The starting design is an antibody Fv directed at RsfS, a bacterial ribosomal silencing factor.

Target sequence: MLMNDNPKKPVDGTPTTESTDEVAGPTASNEDLARAAVDETSEHLGSDIVLLDTRGISSFADFFVIVSGETDRHIESMADDISRRVRAMGVHITHREGSGRGGWVLLDFTGFVVHLFTREQRVRYGLEQLWSRATEIVRVQ

Starting design: VH: EVQLVESGGGLVQPGGSLRLSCAASGFTFSSYRMNWVRQAPGKGLEWVSWINSDGSSTYYADSVKGRFTISRDNAKNSLSLQMNSLRDEDTAVYYCARPRHNSGFGGMDVWGQGTTVTVSS VL: DIQMTQSPSSVSASVGDRVTITCRASQGGNLALAWYQQKPGKAPKFLIYAADHLQSGVPSRFSGSGSGTDFTLTISSLQPEDFATYYCLQDVFRPATFGGGTKVEIK

This is the structural model for those sequences.
């Protein structure tokens, strides 16, 4: 189901049938999308939320969001809600991996990546230490 | 099924040029960065180059920098490696490889069967 | 660049033996190491990612462990199809770097 309800969009008679950009036309940057993911996890009581700018040290993604969840269900719920919010901003998920039961879920949105961990698995993976030279843009308790 | 198929290998003289291609299928090619990895006869694996998902950023091993150019055509699901000023030490099997995901934590999970480049005078 | 030192360079073993292969990174941190198996004339086969996560379809006799700079691949009971060369890979920091390989040979 696609919602095209934009009440403020201009009304003109020009047809747009020749468009080849089927992907929702995002006006949000990867940083804006990653900040929205931070906001979503904060609204759902994720803990120790951090947003890292990795452009200077990683050749994969520009930004990483790392968050702790309390339970496997909490992690799964946050993953679903982040994916939904980012999709509403025009970006579809590229890859999702892991599970709440495994204590780690990865959401790959191409330009930024979200890691949802249990506290135990977060310590084990040590991503913040691995990217200790990255700029910390946001931290939320 | 996820597949990568390399082509374009062959015999070439030193100083010559060759263009390799890699056809991708079974996944959303435009969402993945891509790699070339090579293996000289009897030797280990050597990373050669990568290109990000939209082609705006590339990176090369020092041994090929300035001579090789990686490119992609997302409309055709195709990855390419233009190899110029070829040397004897470029003789290898060349693989294209896809990462498991864009975080760098999944390794390269899909490989083609490779295409052989032989540089011989 | 991160250097990956793999040892031993070869190991001679019998079917049923336990085989342990190590990979050491020149710099610390959790490198989320990947392991590959390669047979002559074939592309590398993906075994393990993130140091200890087994790829779907890989037999449970394979396991990975380690953190920091030291990582291991263990084959708990070597089978005839396991005679191959094994490589580690880090791909967290550019450039991606492979270990030099460990050839597992029949004794």
């Amino acid at each position: 189901m696609l919602m095209n309800d934009n009440p403020k969009k201009p009304v003109d008679g020009t047809p747009t049938t020749e468009s080849t950009d089927e992907v929702a036309g995002p006006t949000a940057s990867n940083e804006d999308l990653a900040r929205a993911a931070v906001d979503e996890t904060s609204e759902h009581l994720g803990s120790d939320i951090v947003l890292l700018d990795t452009r200077g040290i990683s050749s994969f993604a520009d930004f990483f969001v790392i968050v702790s969840g309390e339970t496997d269900r909490h992690i799964e719920s946050m993953a679903d809600d982040i994916s939904r919010r980012v999709r509403a901003m025009g970006v579809h998920i590229t890859h999702r991996e892991g599970s709440g039961r495994g204590g780690w879920v990865l959401l790959d949105f191409t330009g930024f990546v979200v890691h949802l961990f249990t506290r135990e698995q977060r310590v084990r993976y040590g991503l913040e230490q691995l990217w200790s030279r990255a700029t910390e843009i946001v931290r939320v308790q | 099924e996820v597949q990568l198929v390399e082509s374009g290998g062959g015999l070439v003289q030193p100083g010559g040029s060759l263009r390799l291609s890699c056809a991708a299928s079974g996944f959303t090619f435009s969402s993945y960065r891509m790699n070339w990895v090579r293996q000289a006869p009897g030797k280990g694996l050597e990373w050669v180059s990568w290109i990000n998902s939209d082609g705006s950023s590339t990176y090369y091993a020092d041994s090929v920098k300035g001579r090789f150019t990686i490119s992609r055509d997302n409309a055709k699901n195709s990855l390419s490696l233009q190899m110029n000023s070829l040397r004897d030490e470029d003789t290898a099997v060349y693989y294209c490889a896809r990462p498991r995901h864009n975080s760098g934590f999944g390794g390269m999970d899909v490989w083609g069967q490779g295409t052989t480049v032989t540089v011989s005078s | 660049d991160i250097q990956m030192t793999q040892s031993p360079s070869s190991v001679s073993a019998s079917v049923g033996d336990r085989v342990t292969i190590t990979c050491r990174a020149s710099q610390g941190g959790n490198l989320a190491l990947a392991w590959y198996q390669q047979k002559p004339g074939k592309a590398p086969k993906f075994l393990i990612y993130a140091a200890d996560h087994l790829q779907s379809g890989v037999p449970s006799r394979f396991s990975g462990s380690g953190s920091g700079t030291d990582f291991t691949l263990t084959i708990s009971s070597l089978q005839p199809e396991d005679f191959a060369t094994y490589y580690c890979l880090q791909d967290v920091f550019r450039p991606a770097t492979f270990g030099g390989g460990t050839k597992v040979e029949i004794k």

All structures and binding effects described here are computed predictions, not measurements. Numbering runs sequentially along each chain, and binder residues are labelled VH or VL.

CDR-H3 lies across the target's strands, where VH R100 forms a salt bridge with target E97 and VH N102 hydrogen-bonds to target D108. VH R33 holds the target loop containing S59 and F60. On the light-chain side, VL D52 pairs with target R124, and VL V92 rests against target L130 and W131. This design is the initial running best.

## Candidate 1: VH 101 and 102

Mutating H to R at VH position 101 and N to V at VH position 102 greatly weakens predicted affinity. The histidine lies against target H95, L106 and D108, while the asparagine hydrogen-bonds to D108. Arginine is longer and valine's side chain cannot hydrogen-bond, so either could explain why the variant cannot be placed reliably.

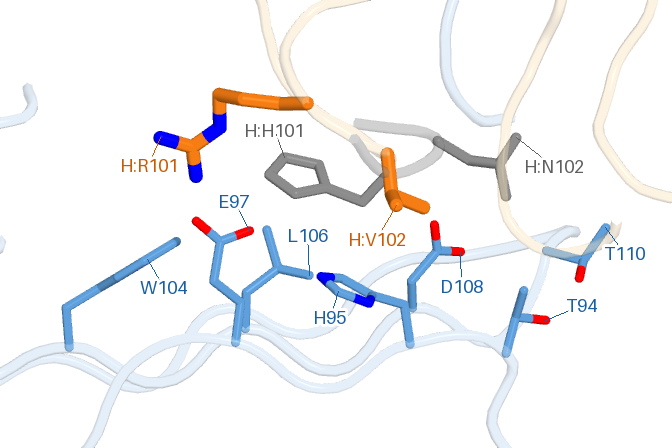
VH H101 to R and N102 to V near target H95, L106 and D108, with old side chains gray, new ones orange and target residues blue. Throughout, dashed lines are the polar contacts of just the one model drawn; the discussion ignores those that don't recur across predictions.

## Candidate 2: VH 103 and VL 92

The model estimates that S to M at VH position 103, with V to A at VL position 92, sharply diminishes binding. No dependable binding mode emerges. Methionine may crowd the serine's place beside target V113, or alanine may cover too little of target L130 and W131.

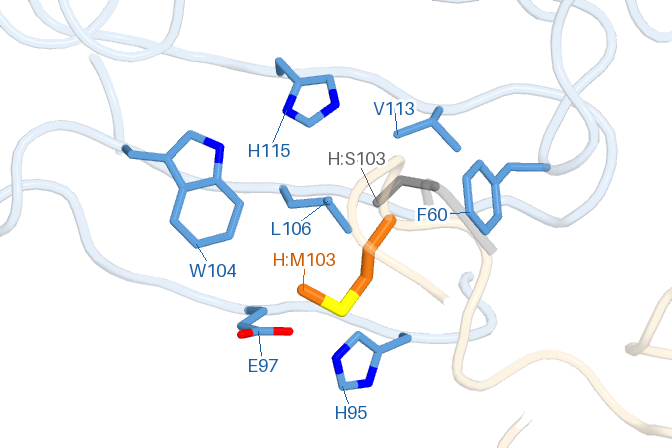
VH S103 to M near target F60, L106 and V113.

## Candidate 3: VH 100 and 104

The predicted outcome for R to H at VH position 100 and G to P at VH position 104 is a gain over the running best. Histidine stays against target E97 without the salt bridge. Where glycine only grazes target F60, proline meets both F60 and W131, plausibly burying aromatic surface and stiffening the loop. Their contributions cannot be separated, and both are carried forward.

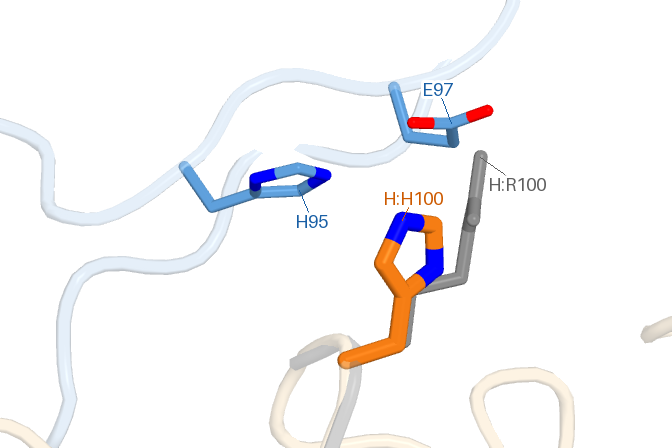
VH R100 to H beside target H95 and E97.

## Candidate 4: VH 101 and VL 96

For H to E at VH position 101 and A to W at VL position 96, the model expects binding to fall steeply. The histidine nestles among target H95, E97, W104 and L106, whereas the alanine has no consistent target contact. The variant's placement is uncertain: target E97 and D108 may repel glutamate, or tryptophan may not fit.

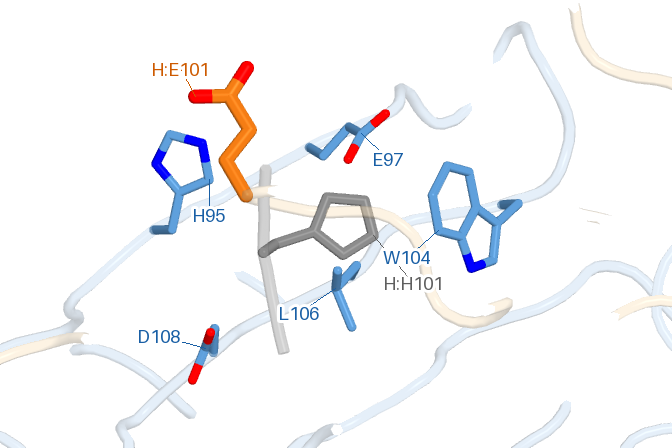
VH H101 to E among target H95, E97, W104, L106 and D108.

## Candidate 5: VL 52

Owing to D to R at VL position 52, the modelled complex weakens greatly. The aspartate forms a salt bridge with target R124. Arginine would bring like charges together, which may be why no convincing arrangement is found.

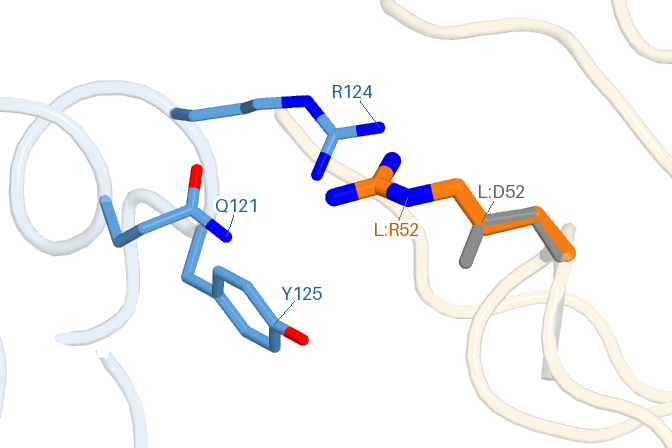
VL D52 to R, overlaid on the earlier pose, near target Q121, R124 and Y125.

## Candidate 6: VL 52

Mutating D to L at VL position 52 leaves predicted affinity about as it is. Leucine trades the salt bridge for packing against target R124 and Y125, and the binder shifts, with VL L31 gaining a backbone hydrogen bond to target Y125. These contacts seem to offset the lost charge pair. The running best keeps aspartate.

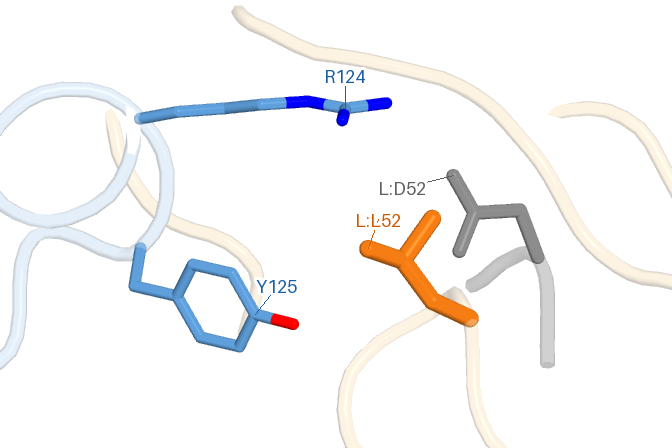
VL D52 to L beside target R124 and Y125.

## Candidate 7: VL 53

The model estimates that H to F at VL position 53 severely diminishes binding. The histidine only brushes target W104 and Y125, yet the variant has no reliable placement. Such light contacts do not explain so large an effect.

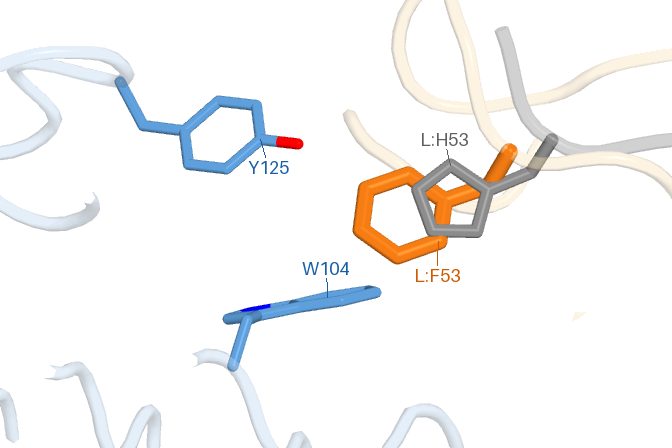
VL H53 to F near target W104 and Y125.

## Candidate 8: VL 52

The computed outcome for D to G at VL position 52 is a loss against the running best. The salt bridge to target R124 disappears, and glycine, unlike leucine, offers no packing in exchange. This position appears to benefit from either kind of contact.

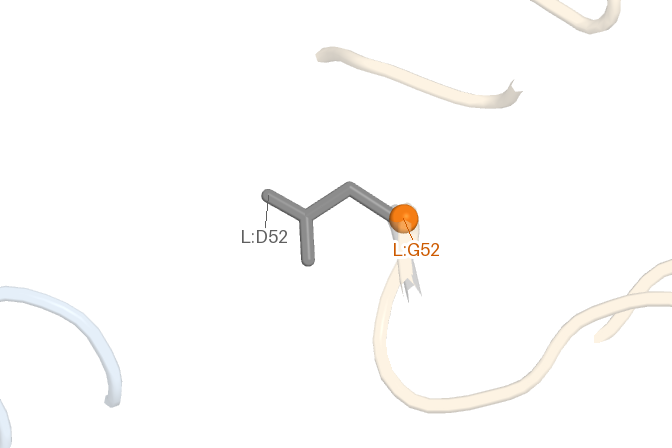
VL D52 to G, with the old binder overlaid on the new pose.

## Candidate 9: VH 105

For F to V at VH position 105, the model expects binding to fall sharply. The phenyl ring sits among target W104, H115, Y125 and L127. Valine is hydrophobic but probably too short to span this largely aromatic patch, and the binding mode becomes uncertain.

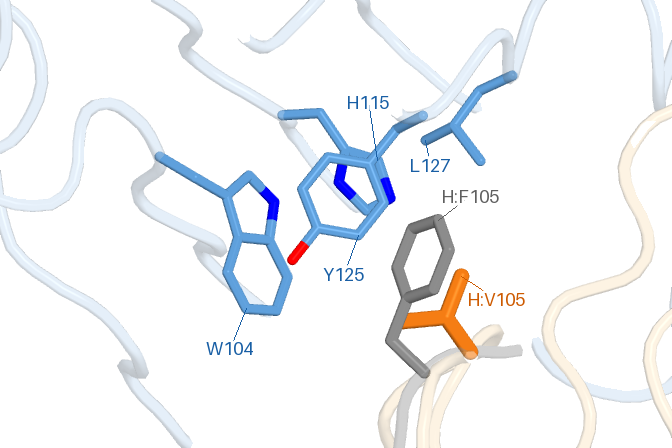
VH F105 to V among target W104, H115, Y125 and L127.

## Candidate 10: VH 105

With F to A at VH position 105, the predicted complex weakens greatly. Alanine offers the same patch only a methyl group, and again no trustworthy placement results. Together, the two substitutions suggest that the ring's size and shape matter.

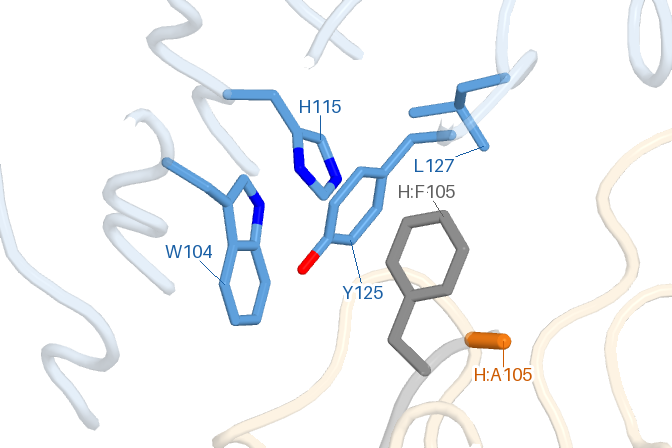
VH F105 to A, overlaid on the earlier pose, among target W104, H115, Y125 and L127.

## Candidate 11: VL 92

Mutating V to Y at VL position 92 improves predicted affinity. Valine contacts target L130; tyrosine also reaches target G126 and hydrogen-bonds to the backbone of both. Elsewhere, VH S31 gains a hydrogen bond to target T110, while VL D52 loses its salt bridge. The additions apparently outweigh the losses, and tyrosine joins the running best.

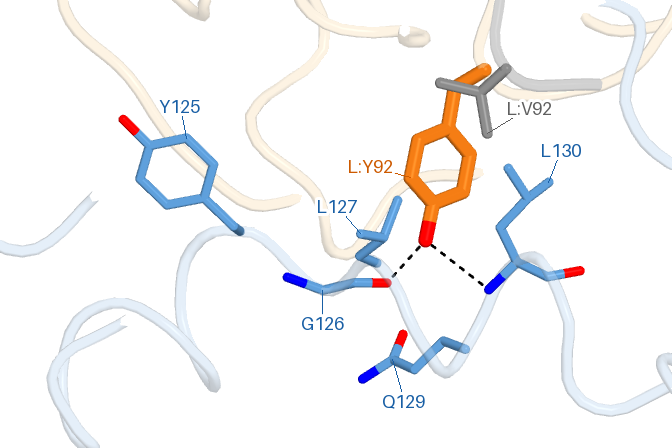
VL V92 to Y near target G126 and L130.

## Candidate 12: VH 102

The model estimates that N to Q at VH position 102 diminishes binding. Glutamine keeps the contacts with target F60 and D108 and adds a hydrogen bond to the backbone of target T110. However, VH F105 parts from target W104, and VL Y92 loses packing against target G126. Accommodating the longer side chain may cost more than the new bond repays.

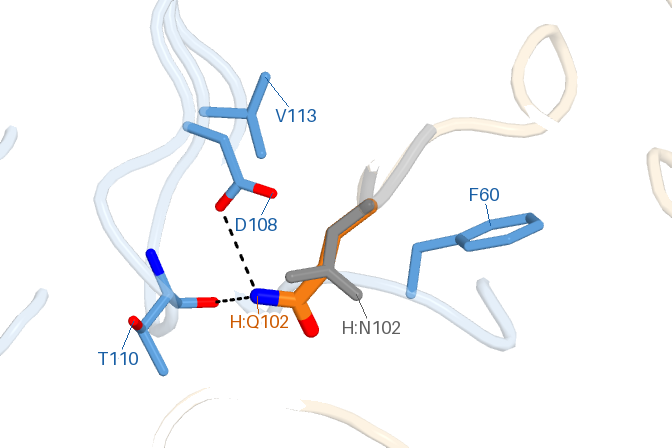
VH N102 to Q near target F60, D108 and T110.

## Candidate 13: VL 29

The predicted outcome for G to I at VL position 29 is a gain over the running best. Glycine skims the target around R124 and Y125, and isoleucine makes no lasting contact, so the effect is probably indirect. Isoleucine may shape CDR-L1, since neighboring VL N30 gains a hydrogen bond to the backbone of target Y125. The mutation is kept.

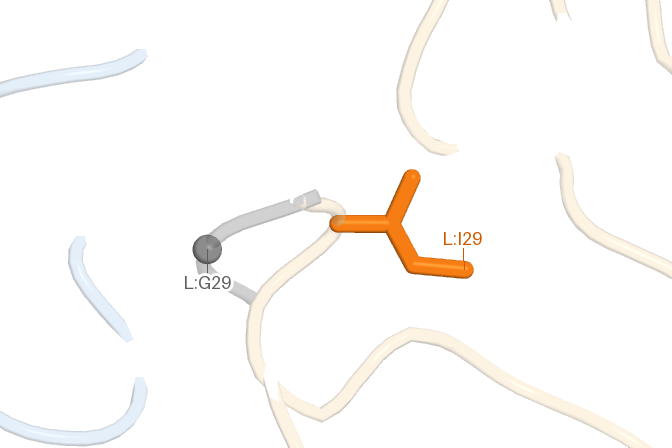
VL G29 to I, with the old binder overlaid on the new pose.

## Candidate 14: VH 102

For N to P at VH position 102, the model expects binding to fall. Proline still touches target F60 and D108 and adds V113, but it has neither a backbone NH nor a side-chain amide to donate hydrogen bonds. Losing those bonds to target D108 is the likely cost.

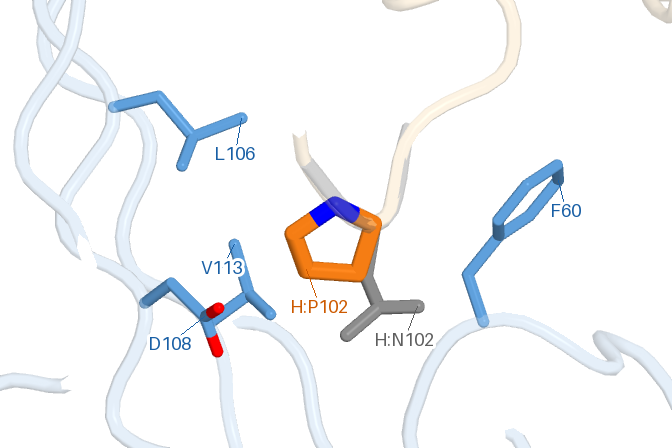
VH N102 to P near target F60, D108 and V113, with the old binder overlaid on the new pose.

## Candidate 15: VL 91 and 92

Owing to D to S at VL position 91 and Y to V at VL position 92, the modelled complex strengthens. Serine keeps the contact with target F60, perhaps more comfortably than a charge beside that ring. Tyrosine by now contacts only target L130, whereas valine also engages target W131 through packing and a backbone hydrogen bond. VH R33 gains a salt bridge with target D62. Both mutations are kept, although the pair does not show that valine alone beats tyrosine.

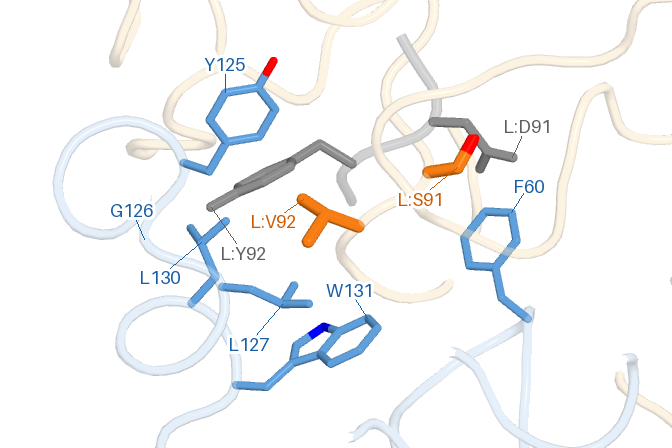
VL D91 to S and Y92 to V near target F60, L130 and W131.

## Candidate 16: VH 101 and VL 93

Mutating H to G at VH position 101 and F to G at VL position 93 weakens predicted affinity. The histidine's broad contact with the target strands dwindles to a faint touch on H95 and D108, and the phenylalanine's contact with target L130 vanishes. VL V92 also releases target W131. Lost packing and looser loops could both contribute, and the running best stands.

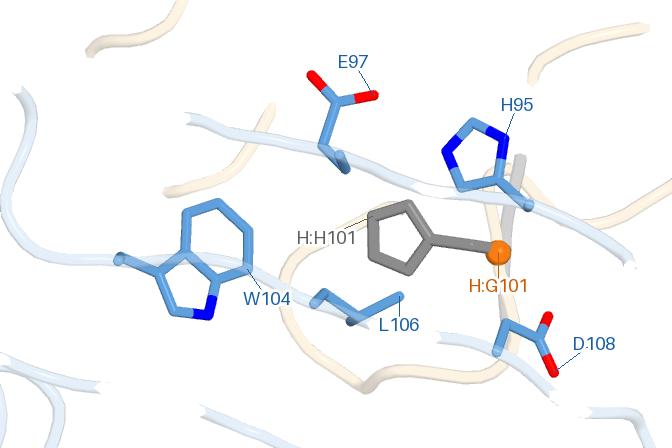
VH H101 to G among target H95, E97, W104, L106 and D108.

## What the target favors

The best design overall is candidate 15: VH: EVQLVESGGGLVQPGGSLRLSCAASGFTFSSYRMNWVRQAPGKGLEWVSWINSDGSSTYYADSVKGRFTISRDNAKNSLSLQMNSLRDEDTAVYYCARPHHNSPFGGMDVWGQGTTVTVSS VL: DIQMTQSPSSVSASVGDRVTITCRASQGINLALAWYQQKPGKAPKFLIYAADHLQSGVPSRFSGSGSGTDFTLTISSLQPEDFATYYCLQSVFRPATFGGGTKVEIK

It differs from the start by VH H100, VH P104, VL I29 and VL S91, and is predicted to bind far better, with a confidently modelled interface.

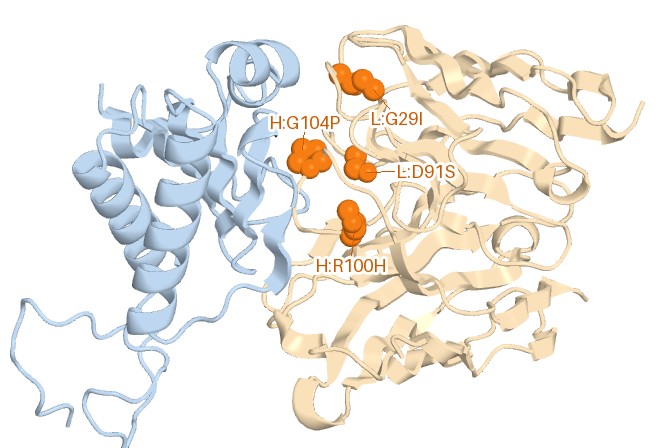
The final complex, with the target pale blue, the binder pale orange and side chains that differ from the start as orange spheres.

The predictions favor an interface centered on CDR-H3. VH H101 lays a ring across the target strands, VH N102 offers a short amide to target D108, and VH F105 fills the patch around target W104 and Y125 with a large aromatic group. VH H100 and P104, favored as a pair, meet target E97 and the rings of target F60 and W131, respectively. VH R33 supplies a positive charge for target D62.

In the light chain, the predictions favor small, neutral VL S91 together with hydrophobic VL V92 against target F60, L130 and W131, though tyrosine is preferred to valine in an earlier design with VL D91. VL I29 appears to help indirectly, and VL position 52 accepts aspartate or leucine.

The predictions argue against arginine or glycine at VL 52, phenylalanine at VL 53, small side chains at VH 105, and glutamine or proline at VH 102. Replacing VH H101 also looks risky, although it is only ever changed alongside another residue.